# A nanobody against a RelE/ParE family toxin

A helix-borne glutamate, beside a patch of nonpolar side chains and an N-terminal strand, marks the site considered here. The target is a RelE/ParE family toxin of a type II toxin-antitoxin system, and the binder is a nanobody, numbered sequentially along its chain. All structures and outcomes come from computation, and none has been measured.

Target: MTWKVEYFKEAQDDLKKMDKSVKIRALKVIEKVSENPLPRVEGGYGKPLENYQYTKLSGYFKIRSGKFRIVYGLVRKEETMKIVVVAVRDDGTVYDIANKRINRE

Starting binder: QVQLVESGGGLVQPGGSLRLSCAASGFTFSHYHMAWFRQAPGKEREGVSWLSSDGSRATYVDSVKDRFTISRHNANNTVYLQMNMLKPEDTAIYYCAAGHWLGDDSGEIISAYWGQGTQVTVSS

The predicted pose of the binder on its target:
């Protein structure tokens, strides 16, 4: 039932910068969502993102849990969550960072 | 409900061999990296070996390299640790662990799930 979790290179770097205790908490949040990362309207935990101003994030999802802001995508055919950004409390910049990683790569 | 159940521990003479097994249930096994950790009396738990979810990348701590082999059979939801040329310093409780993070530079896994452990004792 849990989806496979893969990380953008930049998301791996996000996690490496965290203190061990913060990293553990971030990974537990991701693990919980991986139990069902589908959109909420399909019964999952996923909160969809929309295109907004200069960001093009439609089709991607956000996790807001405590201080964490995480952006992920889905590859439904492979049952895979792809983690794009892992951030601690910087609401405005997390979506710009995600947009840069998704739409430049 | 996630369960990881280790088996195959026991008492063995120095130079002997043991094969540990860890049976997993309650999650999609093929989506998780697997690892073995151990804890000797009075010491902190330490990583022993790590194996990627598809079985293609294995990492070992230097002290067990060339003596231990980690493997997995995703069809049976099982991870194994073949331990050869056992030494008294290998005496420990061995734990199976599963996670979706397999660290980049040391093969470290930060595990979401842990087993209860199986005792391995290497003594004359």
């Amino acid at each position: 039932m849990t989806w496979k979790v893969e990380y953008f290179k930049e998301a791996q770097d996000d996690l490496k910068k965290m203190d061990k205790s913060v990293k553990i908490r971030a990974l537990k949040v991701i693990e919980k969502v991986s139990e069902n990362p589908l959109p909420r309207v399909e019964g999952g935990y996923g909160k969809p993102l929309e295109n907004y101003q200069y960001t093009k994030l439609s089709g991607y999802f956000k996790i807001r849990s405590g201080k964490f802001r995480i952006v992920y995508g889905l590859v439904r055919k492979e049952e895979t969550m792809k983690i794009v950004v892992v951030a601690v409390r910087d609401d405005g910049t997390v979506y710009d960072i995600a947009n840069k990683r998704i739409n430049r790569e | 409900q996630v369960q990881l159940v280790e088996s195959g521990g026991g008492l063995v003479q120095p130079g002997g061999s043991l094969r540990l097994s860890c049976a997993a249930s309650g999650f999609t096994f093929s989506h998780y990296h697997m690892a073995w950790f151990r804890q000797a009396p009075g010491k902190e738990r330490e990583g022993v070996s790590w194996l990627s979810s598809d079985g293609s990348r294995a990492t070992y701590v230097d002290s067990v390299k060339d003596r231990f082999t980690i493997s997995r059979h995703n069809a049976n939801n099982t991870v194994y640790l073949q331990m050869n040329m056992l030494k008294p310093e290998d005496t420990a409780i061995y734990y199976c662990a599963a996670g979706h993070w397999l660290g980049d530079d040391s093969g470290e896994i930060i595990s979401a799930y842990w087993g209860q452990g199986t005792q391995v004792t290497v003594s004359s």

The glutamate is target E31, which accepts hydrogen bonds from binder Y32 and Y113. The binder's CDR1 lies along target T2, W3 and K4, while CDR3 covers the patch around V5, Y7, L15 and L27. Each variant is built on, and compared with, the best design so far, called the incumbent.

## The surroundings of target E31

R57->S + H100->R + A112->L likely makes the nanobody a looser binder than the starting design. In CDR3, H100 originally rests against target V5, L27, I30 and E31 and hydrogen-bonds to Y7 and the L27 backbone, while A112 touches E31. R57, in CDR2, has no lasting contact. The variant cannot be placed reliably, so its contacts are unknown and no single replacement can be blamed.

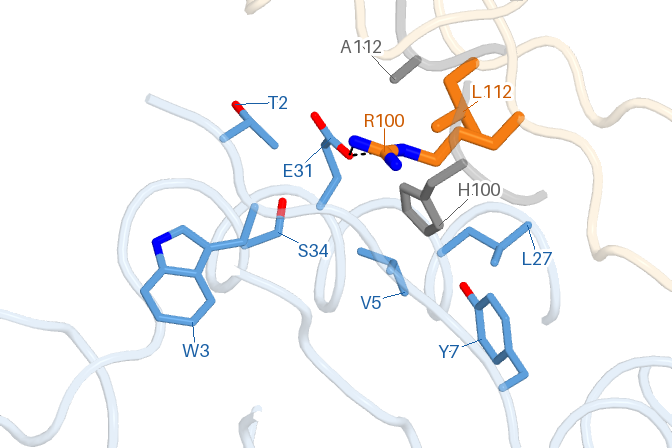
H100->R and A112->L near target V5, Y7, L27 and E31, with old side chains gray, new ones orange and target residues blue. Here and below, any dashes link polar atoms that lie close in one sampled model; only those that persist from model to model count as bonds in the text.

Y32->F leaves the predicted hold on the target looser than the incumbent's. This CDR1 tyrosine packs against target T2 and E31 and hydrogen-bonds to both. Phenylalanine keeps the ring but lacks the hydroxyl, and the docking becomes uncertain, suggesting that those hydrogen bonds matter.

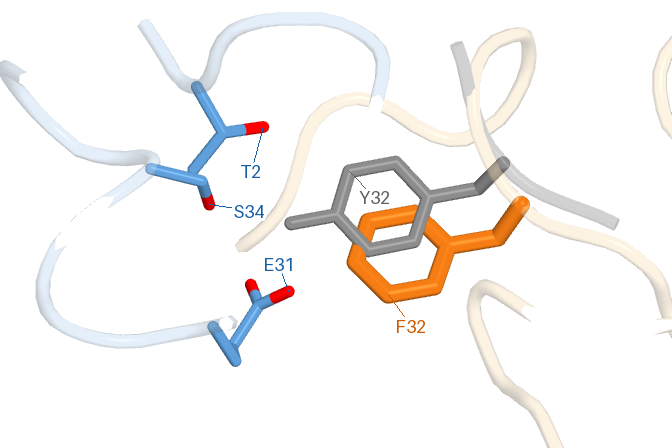
Y32->F beside target T2, E31 and S34.

When introduced into this binder, H100->F is predicted to impair binding. Phenylalanine could cover the same nonpolar target residues, but it has no ring nitrogens to bond with Y7 or the L27 backbone. No dependable arrangement emerges, perhaps because this position needs polar groups as well as bulk.

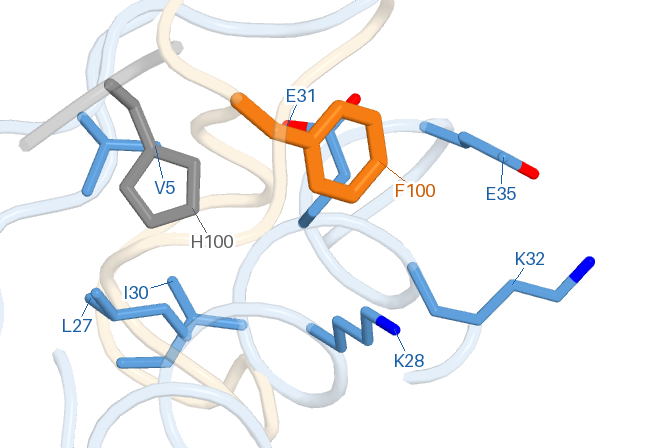
H100->F, overlaid on the earlier pose, near target V5, L27, I30 and E31.

In the S53->T + H100->R + W101->L variant, the modelled bond with the target is weaker than the incumbent's. S53, in CDR2, only grazes target K4, whereas W101, in CDR3, spreads over Y7, L15 and L27. Leucine offers less surface there, but H100 changes too, and the unresolved complex cannot separate the effects.

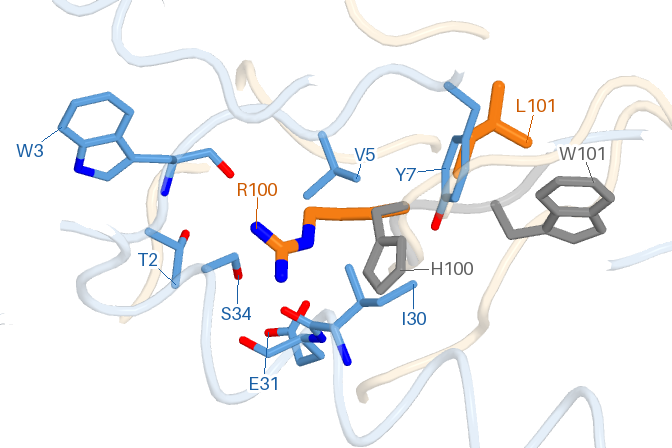
H100->R and W101->L, overlaid on the earlier pose, near target W3, V5, Y7 and E31.

## The target's N-terminus and the rim of the site

Y32->V + S53->T + D104->E likely makes a looser binder than the incumbent. Valine removes both the ring and the hydroxyl that meet target T2 and E31. S53 and the CDR3 residue D104 only skim K4 and K16, respectively. The binding mode is uncertain, but the phenylalanine result makes position 32 the likeliest cause.

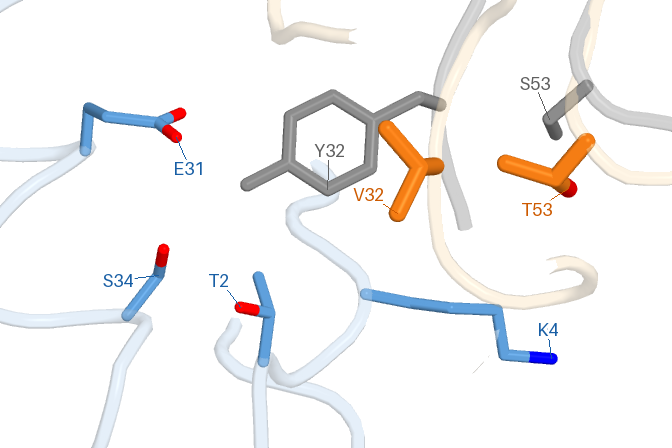
Y32->V and S53->T near target T2, K4 and E31.

T28->Y + S53->E + Y113->I loosens the computed hold relative to the incumbent. T28, in CDR1, hydrogen-bonds to the target's T2 backbone, and Y113, in CDR3, both packs against and bonds to E31. Isoleucine cannot supply that bond, and any attraction between the new glutamate and target K4 is not enough to give a convincing complex.

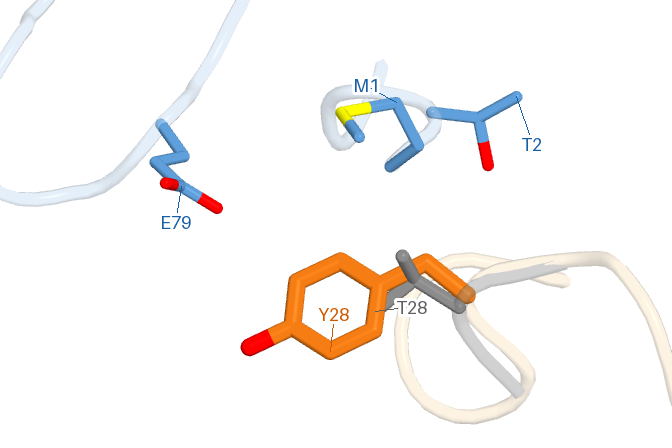
T28->Y, overlaid on the earlier pose, near target M1, T2 and E79.

F27->N + T28->S + S53->T is expected to impair binding. Serine and threonine both keep a hydroxyl, and F27, in CDR1, makes only glancing contact with target T2, so the contacts offer little explanation for the poorly defined docking. Losing the phenylalanine may unsettle the loop itself.

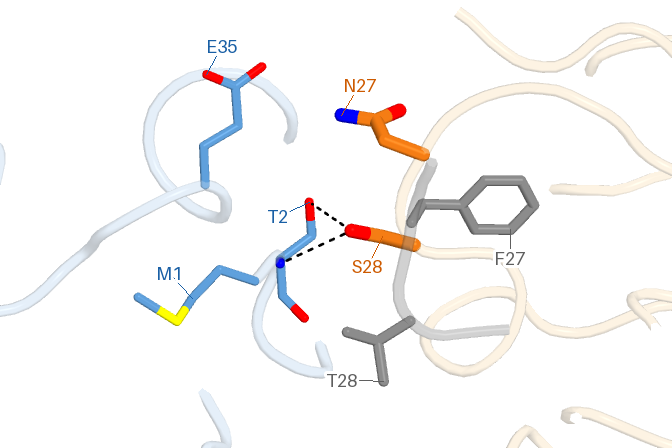
F27->N and T28->S near target M1, T2 and E35.

With S53->T + Y113->W, the predicted bond is weaker than the incumbent's, and the orientation is unclear. Tryptophan can donate a hydrogen bond, but its larger ring may not present it to target E31 as tyrosine does. S53->T, never tried alone, could also contribute.

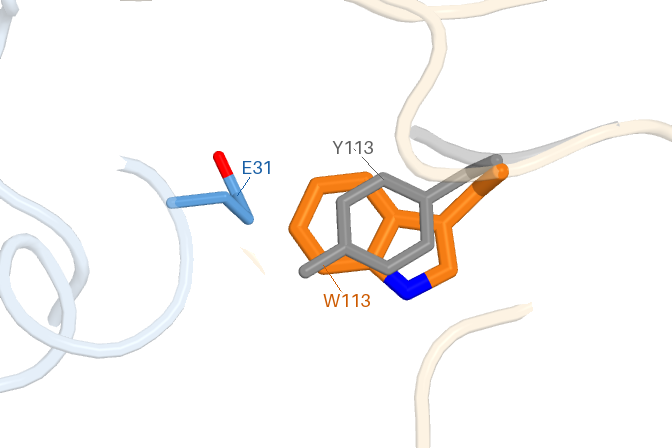
Y113->W, overlaid on the earlier pose, beside target E31.

T28->Q + H31->M + E108->V likely gives a looser binder than the incumbent. Binder H31, in CDR1, hydrogen-bonds to the target backbone at T2 and K4 and lies against W3 and K4. Methionine is a poor substitute for such polar bonding. The variant also alters the T28 contact and removes a CDR3 charge marginally near target K20. Without a trustworthy model, the causes remain entangled.

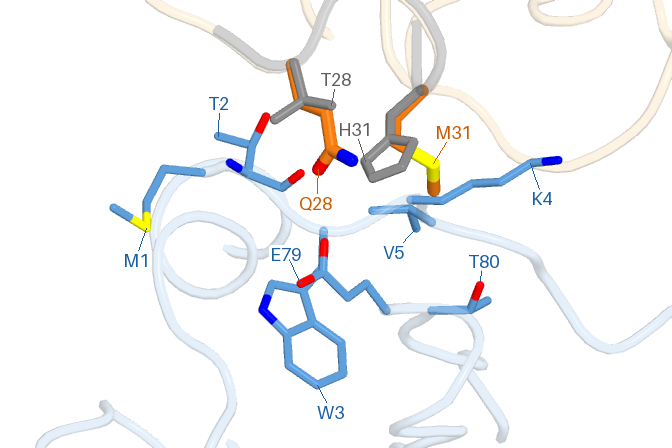
T28->Q and H31->M, overlaid on the earlier pose, near target T2, W3 and K4.

## CDR3 along the target helix

D104->S + I110->W + A112->L leaves the predicted hold tighter than the incumbent's. L112 reaches target L27 and K28 as well as E31, the only residue alanine touches. W110 keeps isoleucine's contacts with K23 and L27 but loses I24. S104 gives up a marginal contact with K16, and T28 loses its bond to the T2 backbone. Broader nonpolar coverage of the helix is a plausible source of the gain, although no replacement is isolated. All three are carried forward.

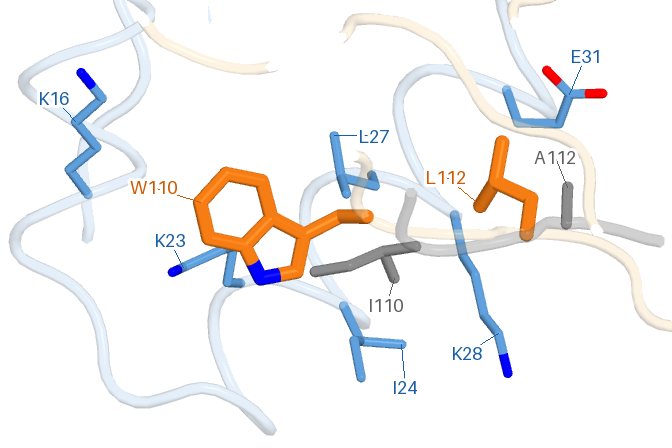
I110->W and A112->L against target K23, I24, L27, K28 and E31.

Introduced into this new incumbent, H100->R + G103->L is predicted to impair binding severely. H100 here hydrogen-bonds to target Y7 and E31 and packs against V5, Y7, I30 and E31. G103 merely brushes Q12, but glycine may allow a CDR3 turn that leucine resists. Either change could account for the failure to settle on the target.

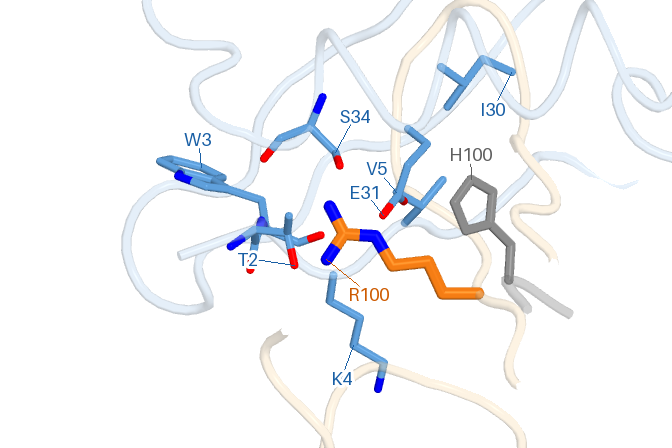
H100->R, overlaid on the earlier pose, near target V5, I30, E31 and S34.

In the S104->E + Y113->P variant, the computed bond is far weaker than the incumbent's, and no clear complex forms in the model. S104 has no persistent target contact, so suspicion falls on proline. It removes the ring and hydroxyl that engage target E31, and it also constrains the backbone.

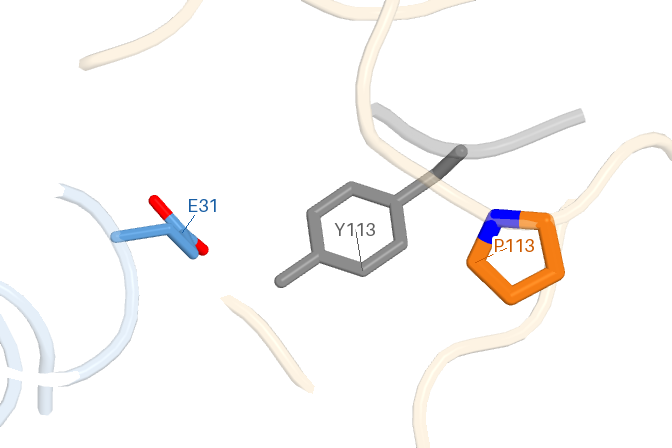
Y113->P, overlaid on the earlier pose, beside target E31.

H100->R alone likely makes a far looser binder than the incumbent. Arginine's charge should suit target E31, yet histidine's bonds to Y7 and E31 give way to no reliable placement. A complementary charge appears insufficient in this version of the loop.

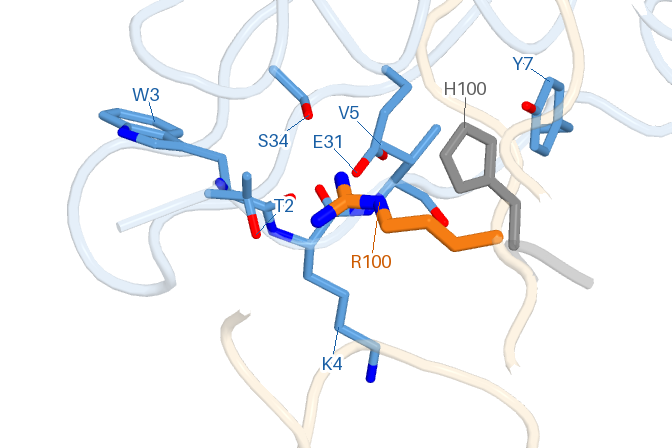
H100->R, overlaid on the earlier pose, near target W3, V5, Y7 and E31.

H100->R + W110->V leaves the modelled hold tighter than the incumbent's. R100 forms a salt bridge with target E31, hydrogen-bonds to T2, S34 and the W3 backbone, packs on V5 and bonds to Y7 through its own backbone. V110 regains I24 while keeping K23 and L27. Binder W101 picks up K23, and L112 loses K28.

Because arginine alone fares badly, valine makes the difference in this pair, perhaps by letting the loop sit where R100 can reach its partners. Arginine also fares poorly in the earlier variants with I110, though those contain other changes. Valine is not tested with histidine. Both replacements are carried forward.

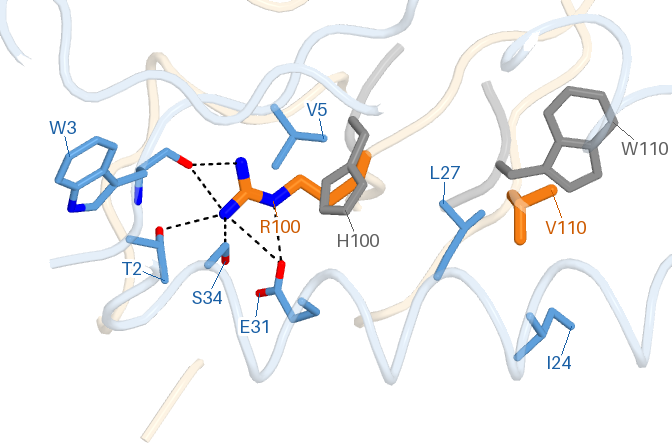
H100->R and W110->V with target T2, W3, V5, I24, L27, E31 and S34.

G103->L + I109->L is expected to impair binding greatly. Neither CDR3 residue touches the target consistently in the incumbent, so lost contacts do not explain why the variant has no well-defined pose. Both variants containing L103 fare badly, which is consistent with a need for glycine's flexibility but does not prove it.

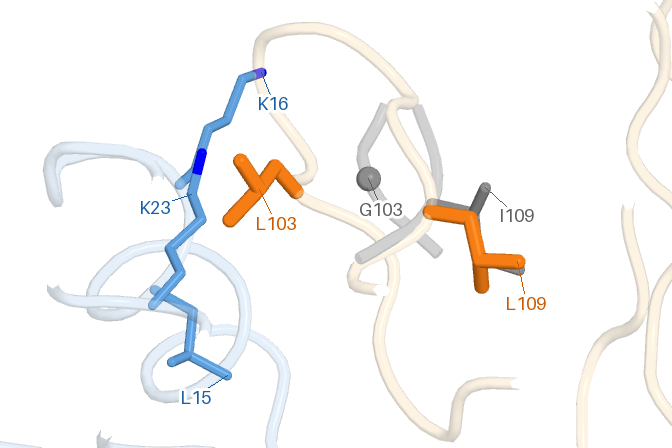
G103->L and I109->L, overlaid on the earlier pose, near target L15, K16 and K23.

In the S111->A variant, the predicted bond is stronger than the incumbent's. Neither side chain maintains contact with the target, so the gain has no direct explanation. Removing the hydroxyl may favor a suitable CDR3 shape. The replacement is kept.

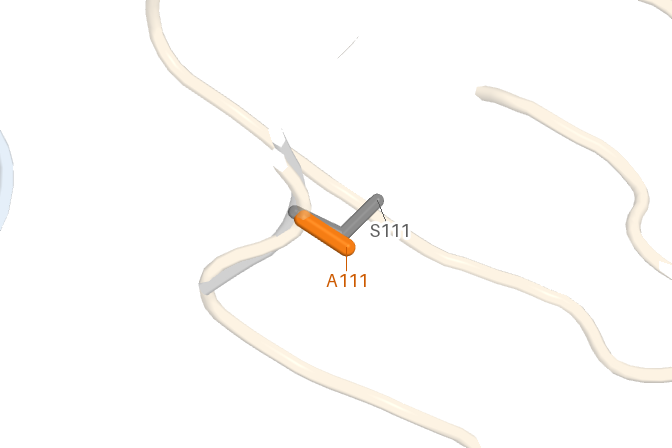
S111->A, with no target residue close enough to be drawn.

## The interface as a whole

The best design carries H100->R + D104->S + I110->V + S111->A + A112->L. It is predicted to bind far better than the starting design, with moderate confidence in the modelled interface.

Final binder: QVQLVESGGGLVQPGGSLRLSCAASGFTFSHYHMAWFRQAPGKEREGVSWLSSDGSRATYVDSVKDRFTISRHNANNTVYLQMNMLKPEDTAIYYCAAGRWLGSDSGEIVALYWGQGTQVTVSS

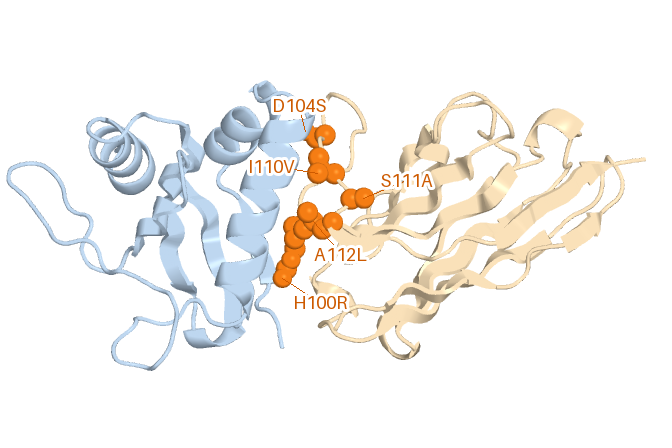
The final complex, with the target pale blue, the binder pale orange and side chains that differ from the start as orange spheres.

The predictions favor a binder that surrounds target E31 with hydrogen-bond donors: tyrosines at 32 and 113, and arginine at 100 when valine occupies 110. Binder H31 supplies polar bonds to the target's N-terminal backbone.

The adjoining patch appears to want nonpolar surface. W101 covers target Y7, L15 and L27 and bonds to Q12, V110 meets K23, I24 and L27, and L112 lies on L27 and E31. Alanine is favored over serine just behind them, at 111. At the rim, binder D105 and E108 form salt bridges with target K16 and K23 in the final model.

The predictions argue against phenylalanine at 32 or 100, and against pairing R100 with W110. Less directly, since these changes occur only in combinations, they discourage replacing binder H31, W101, G103 or Y113.